# Fitting a nanobody to a MIP18 family-like protein

A glutamate on a target loop stood out at this site, because consecutive residues of the starting nanobody's CDR2 made hydrogen bonds to it. The target was a MIP18 family-like domain-containing protein from Oligohymenophorea, and the binder a VHH of 118 residues. All structures and binding outcomes here were computed predictions, not laboratory measurements.

Target sequence: MQNIIDDIYYIIYNIRDPEIPQTLGQLDVIQKEFINIEGSRITIYWKPTVKHCSFALQIALSIRVKLSQELLNYKSYKIHIIVKDNLHNQKSQIDKQVNDKERYLAAMENEYLMNFINQLIN

Starting nanobody: QVQLQESGGGLVQPGGSLRLSCAASGFTFSDYAMSWVRQAPGEGREWVSSISGSGYLSYYADSVKGRFTIARDNVKNTLYLLMDSLKSDDTAVYYCARIDALAEPDSWGQGTQVTVSS

Numbering runs sequentially along each chain, not by an antibody scheme, and the glutamate is the target's Glu19. Each mutant was made from the best design so far, called the parent, and compared with it.

## G53E

Gly53, in the binder's CDR2, hydrogen-bonded through its backbone to target Glu19. Variant G53E behaved as a compromised binder in the prediction and was dropped. It found no reliable pose, plausibly because the new carboxylate crowded and repelled Glu19.

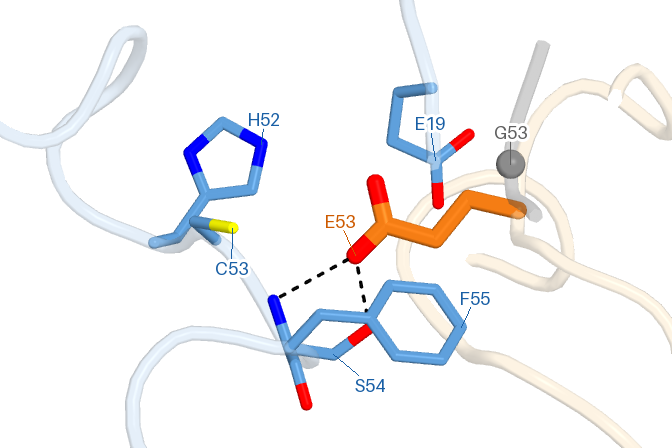
G53E, with the old residue in gray, the new side chain in orange and target residues, including Glu19 and Phe55, in blue. Dashes in these pictures mark polar contacts in a single prediction; the text follows the consensus of the predictions, so the two can differ.

## A33I and A103G

Ala33 in CDR1 rested on target Phe55, while Ala103 in CDR3 grazed target Leu57, Gln58, Tyr112 and Leu113. Predicted binding weakened, and the parent stayed. No dependable complex emerged, so an awkward branched isoleucine, a looser CDR3 or both could have been responsible.

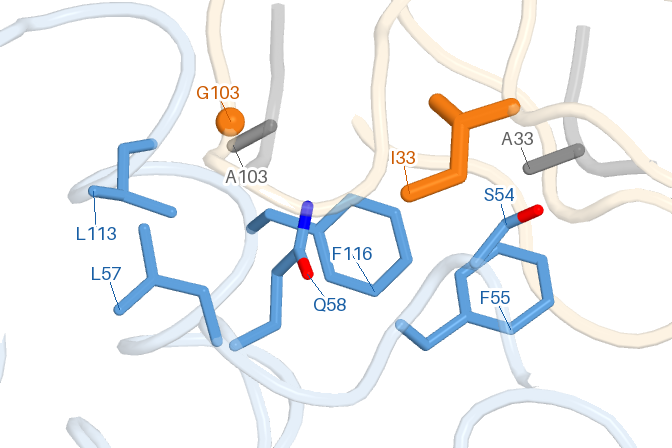
A33I and A103G with target Phe55, Leu57, Gln58 and Leu113.

## Y59I

Tyr59 in CDR2 lay against the target helix bearing Phe116, Gln119 and Leu120. Predicted affinity after Y59I stood above the parent's, making this the new parent. Isoleucine kept Phe116 and Gln119 but traded Leu120 for target Tyr112 and Asn115. Elsewhere, binder Trp47, Tyr56 and Leu57 reached target Glu111, Arg16 and Phe116, respectively. A compact hydrophobic side chain probably let the nanobody settle closer.

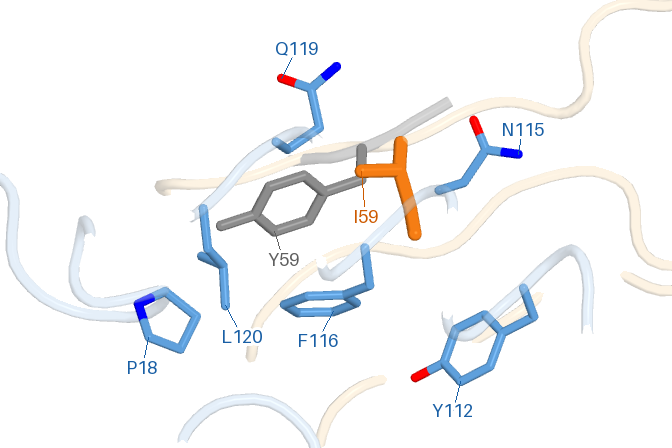
Y59I with target Tyr112, Asn115, Phe116 and Gln119.

## S54N and A103F

Binder Ser54 in CDR2 hydrogen-bonded to target Glu19 through both backbone and side chain, and binder Ala103 touched target Leu113. The double mutant was modelled as a severely compromised binder and discarded. Asparagine lost the bond between side chains, and binder Ser52 lost its bond to target Pro18. Phenylalanine spread across target Gln58, Tyr112, Leu113 and Phe116, but extra contact can also mean crowding. Either replacement could have done the damage.

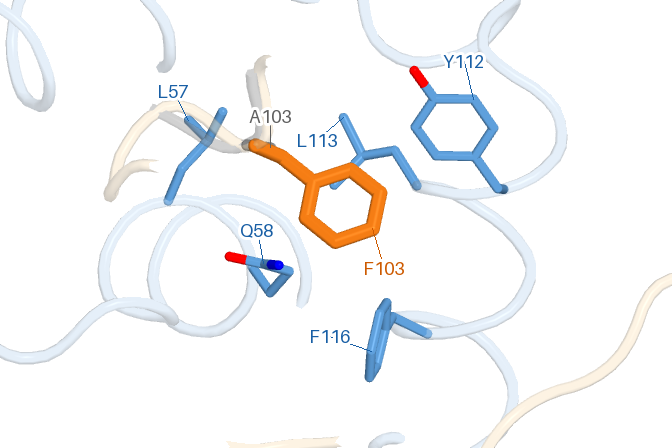
A103F with target Gln58, Tyr112, Leu113 and Phe116.

## D31T

Asp31 in CDR1 hydrogen-bonded to target His52 and, through its backbone, to target Ser54. Computed binding was essentially unchanged, so the parent was retained. Threonine only brushed those residues, suggesting that the bonds had added little, as often happens where water can substitute.

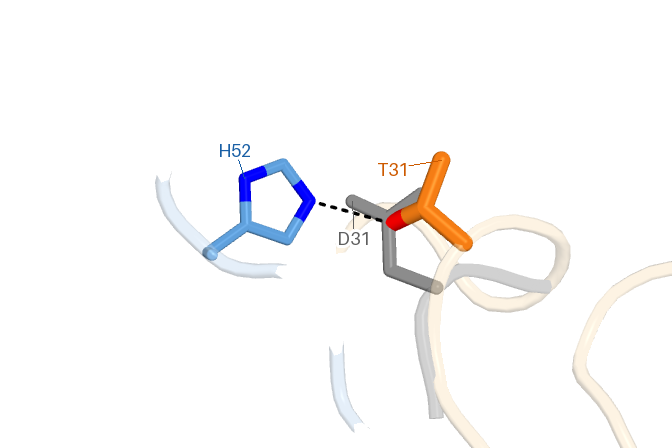
D31T with target His52.

## S50Y

Ser50 in CDR2 sat against target Tyr112. Expected affinity after S50Y fell below the parent's, and serine stayed. Tyrosine touched target Phe55, Tyr112 and Phe116 and hydrogen-bonded to Gln58, but binder Trp47, Ile59 and Ala103 each gave up some contact with the helix. The ring seemed to wedge its neighbours away.

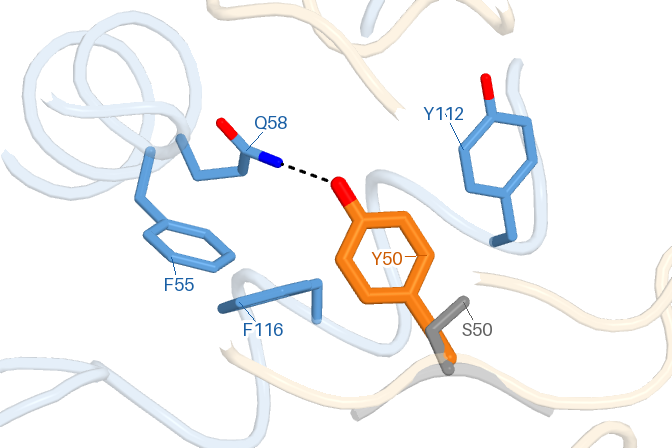
S50Y with target Phe55, Gln58, Tyr112 and Phe116.

## I59Y and A101S

Binder Ile59 covered target Tyr112, Asn115, Phe116 and Gln119. Ala101 in CDR3 touched target Ser54 and bonded backbone to backbone with target Leu57. This variant was predicted to be a much poorer binder and was rejected. It had no trustworthy pose. Undoing Y59I probably contributed, while the serine's share remained unknown.

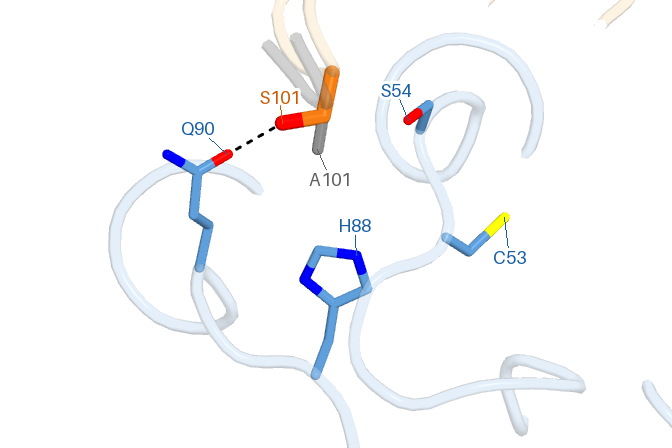
A101S with target Cys53, Ser54, His88 and Gln90.

## A33F

Binder Ala33 still reached only target Phe55. Predicted binding improved with A33F, which was carried forward. The ring met target Pro18, Phe55 and Phe116, bridging two loops and a helix. Filling that hydrophobic space apparently outweighed losing binder Ser52's contact with Phe55 and binder Tyr56's bond to target Arg16.

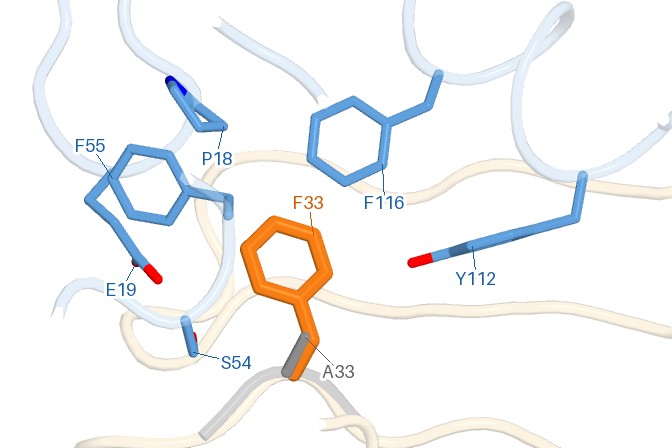
A33F with target Pro18, Phe55 and Phe116.

## L102K

Leu102 in CDR3 leaned on target Gln93 and Ile94. Computed affinity after L102K stood far below the parent's, so leucine remained. Lysine kept Gln93 but lost Ile94. A flexible chain with a charged tip was probably a poor partner for that greasy side chain.

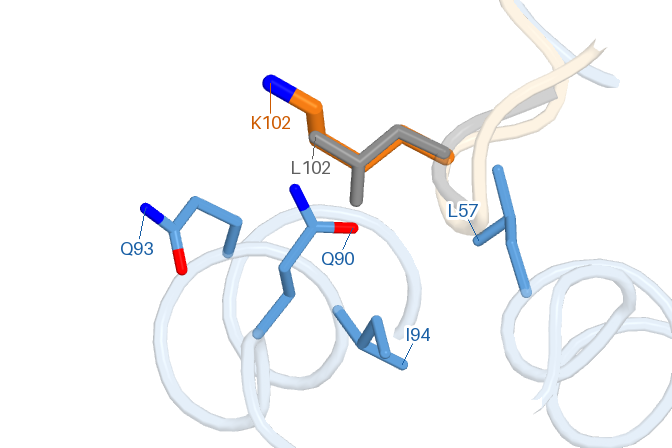
L102K with target Gln90, Gln93 and Ile94.

## F33A and S54N

Binder Phe33 spanned target Pro18, Phe55 and Phe116, while binder Ser54 held target Glu19. The mutant behaved as a weaker binder in the model and was set aside. Alanine retained only Phe55, and asparagine again lacked serine's bond between side chains. Removing the ring could explain the decline by itself, leaving the cost of S54N uncertain.

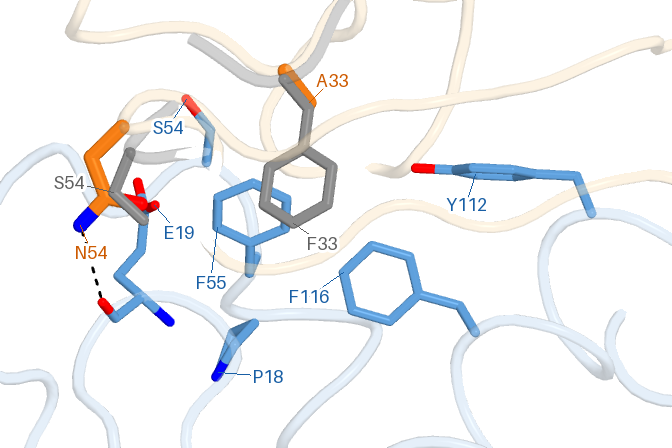
F33A and S54N with target Pro18, Glu19, Phe55 and Phe116.

## Y56Q

Tyr56 in CDR2 lay along the target loop from Pro18 to Pro21. Binding was predicted to weaken, and the replacement was not kept. Glutamine merely skimmed the loop and lost target Ile20 altogether. Prolines pack well against aromatic rings, and a slim amide likely could not supply that surface.

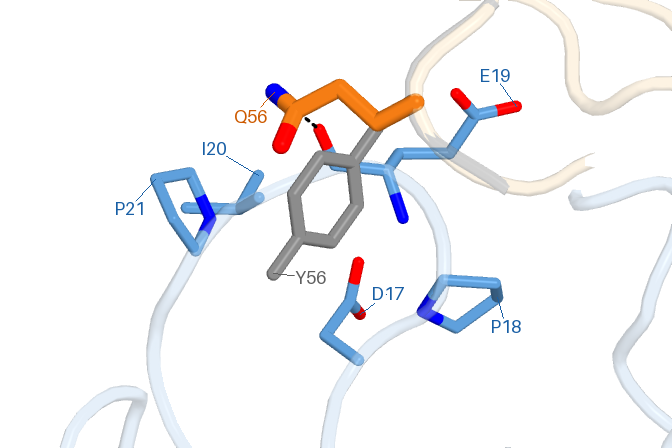
Y56Q with target Pro18, Glu19, Ile20 and Pro21.

## S52R and A103S

Ser52 in CDR2 hydrogen-bonded to the target's Pro18 backbone and Glu19, and binder Ala103 rested on target Leu113. Modelled affinity dropped far below that of the parent, which stayed. The mutant could not be placed with confidence. Arginine may have been too large despite complementing Glu19's charge, though A103S could also have contributed.

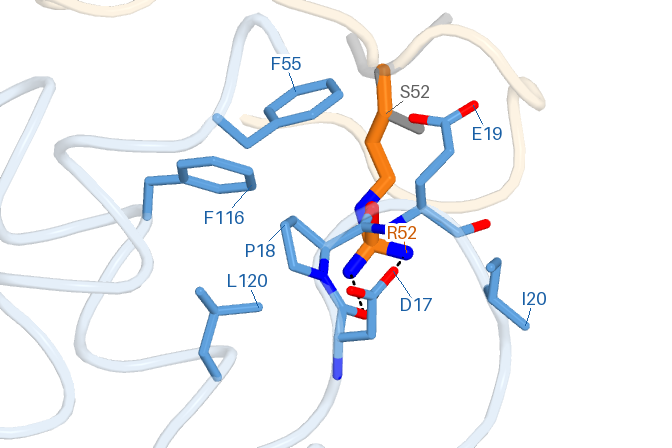
S52R with target Asp17, Pro18, Glu19 and Phe55.

## L57M and P105I

Binder Leu57 in CDR2 contacted target Pro18, Phe116 and Gln119, whereas Pro105 in CDR3 had no persistent partner on the target. The variant behaved as an improved binder in the prediction and became the parent. Methionine touched the same residues, Ile105 made no lasting contact, and binder Ile99 gained target Tyr112. These contacts did not clearly explain the gain, and neither replacement could be credited alone.

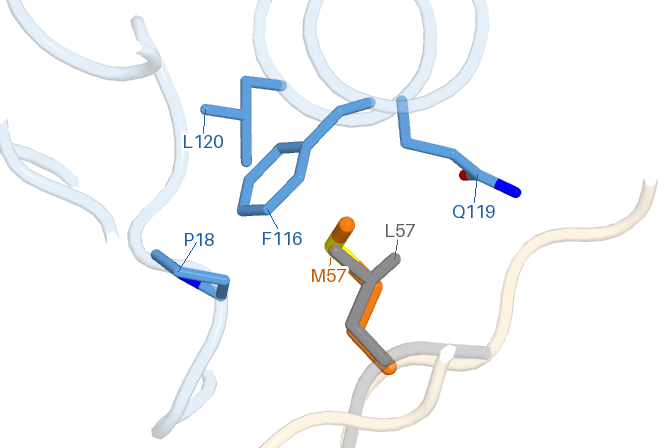
L57M with target Pro18, Phe116, Gln119 and Leu120.

## A101G

Binder Ala101 touched target Ser54 and shared a backbone hydrogen bond with target Leu57. Predicted binding was about the same, so alanine stayed. Glycine lost the Ser54 contact, preserved the bond and added another to target Gln90. The backbone seemed to matter more here than the methyl group.

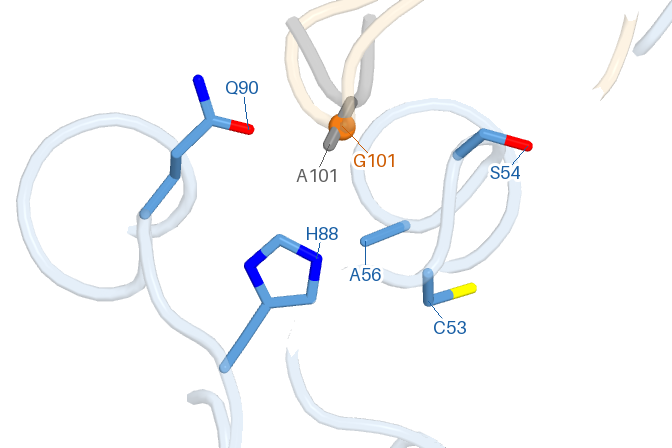
A101G with target Ser54, His88 and Gln90.

## D31F and M57D

Binder Asp31 now only grazed target His52 and Ser54, while binder Met57 nestled among target Pro18, Phe116 and Gln119. Expected affinity stood far below the parent's, and the pair was discarded. No convincing pose remained. Burying a carboxylate in methionine's largely nonpolar spot was a likely cause, although D31F was never tested separately.

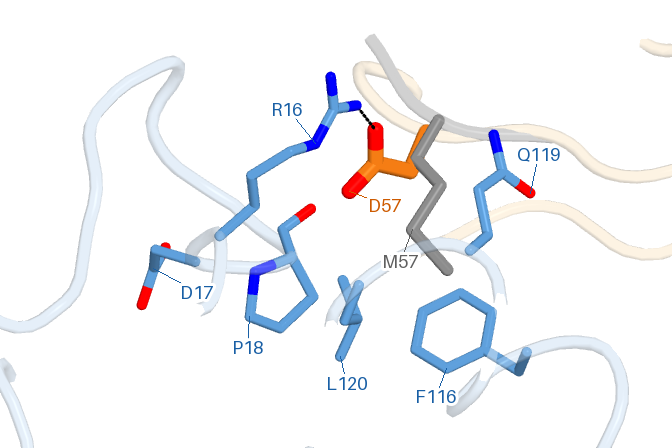
M57D with target Pro18, Phe116, Gln119 and Leu120.

## F33Y

Binder Phe33 sat among target Pro18, Phe55 and Phe116. Variant F33Y was modelled as a badly compromised binder, and phenylalanine was retained. Tyrosine exchanged Pro18 for target Tyr112, while binder Met57, Asp62 and Ile99 lost contacts with the helix. The space apparently suited a ring but could not take an added hydroxyl without rearranging.

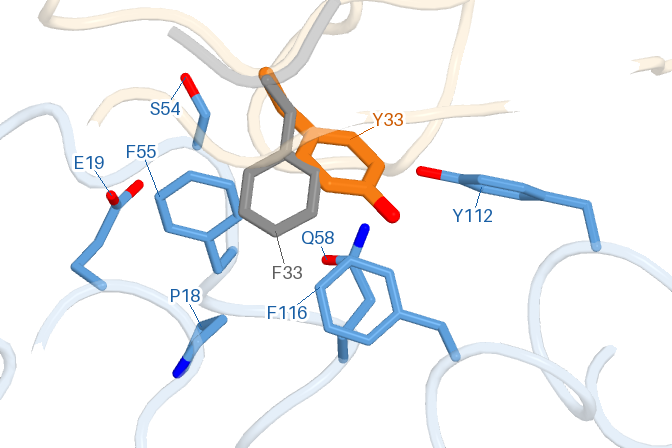
F33Y with target Pro18, Phe55, Tyr112 and Phe116.

## I99V

Ile99 in CDR3 pressed against target Tyr112. Computed binding hardly changed, and the parent stood. The shorter valine scarcely reached Tyr112, while binder Asp31 regained a backbone bond to target Ser54. Either the packing was worth little or the bond made up for it.

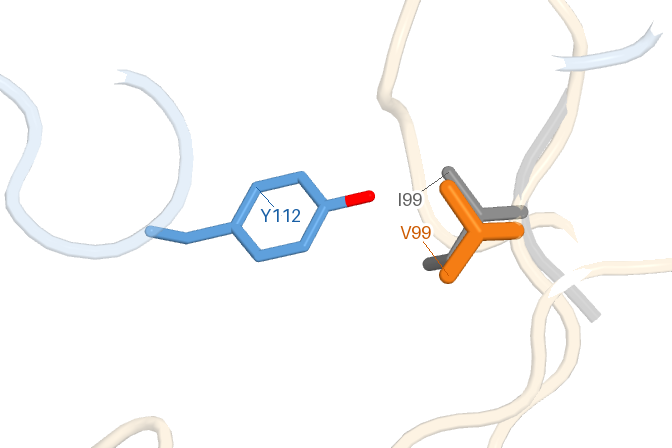
I99V with target Tyr112.

## S50Y in the Phe33 parent

In this parent, binder Ser50 only brushed target Tyr112. Predicted affinity after S50Y lay far below the parent's, so the mutant was rejected. The ring now packed against Tyr112 alone, and binder framework residues Trp47 and Asp62 lost helix contacts. Phe33 probably occupied the room that tyrosine had used earlier.

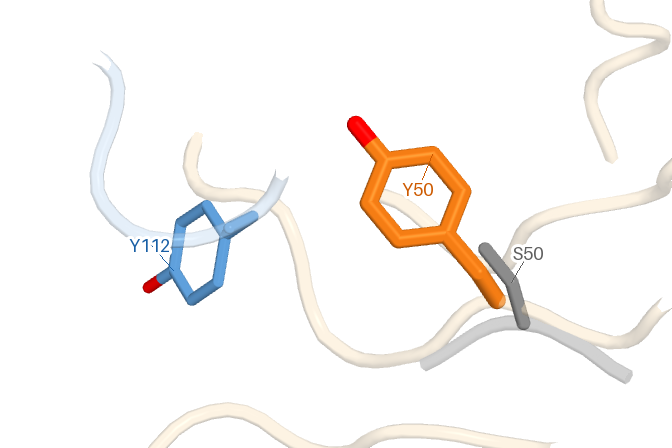
S50Y with target Tyr112.

## A103G

Binder Ala103 lay against target Leu113. Variant A103G was predicted to be a poorer binder and was not adopted. Glycine lost Leu113 and made only glancing contact with target Gln58 and Tyr112. The methyl group likely supplied useful packing and may have steadied CDR3.

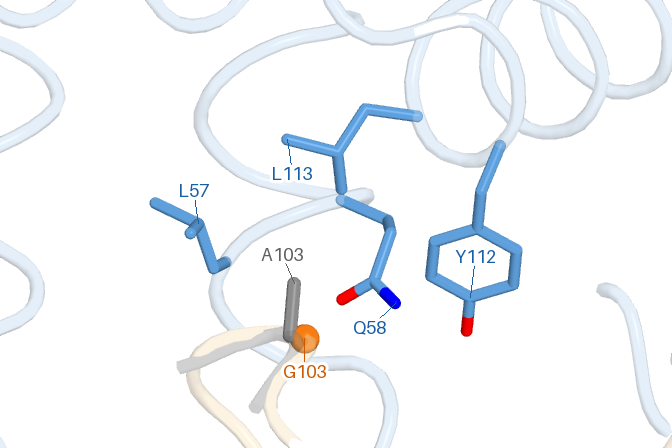
A103G with target Gln58, Tyr112 and Leu113.

## The resulting design: A33F, L57M, Y59I and P105I

The best design overall carried these four replacements. It was predicted to bind far better than the starting nanobody, with a confidently modelled interface.

Final sequence: QVQLQESGGGLVQPGGSLRLSCAASGFTFSDYFMSWVRQAPGEGREWVSSISGSGYMSIYADSVKGRFTIARDNVKNTLYLLMDSLKSDDTAVYYCARIDALAEIDSWGQGTQVTVSS

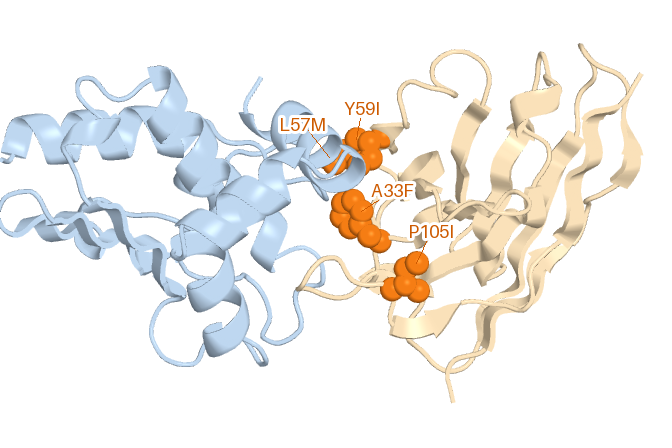
The final complex, with the target in pale blue, the binder in pale orange and the replaced side chains as orange spheres.

## What this target wants from a binder

The predictions favored well-fitted hydrophobic side chains around target Pro18, Phe55 and the Phe116 helix. On the binder, that meant phenylalanine at 33, isoleucine at 59 and a nonpolar residue at 57, where methionine was tested only alongside Ile105. Framework Trp47 lay along the same helix. They also favored an aromatic ring at binder position 56, leucine at 102 against target Ile94, and alanine at 103 against target Leu113.

Around target Glu19, the preferred designs kept the binder's small Ser52, Gly53 and Ser54 and their hydrogen bonds. Binder positions 31, 99 and 101 tolerated threonine, valine and glycine, respectively.

The predictions argued against tyrosine at binder position 33 or 50, glutamate at 53, glutamine at 56, lysine at 102, glycine at 103 and, less certainly, arginine at 52 or aspartate at 57. In general, they disfavored charge against nonpolar surfaces and bulk that gained contacts by loosening the binder's hold on the helix.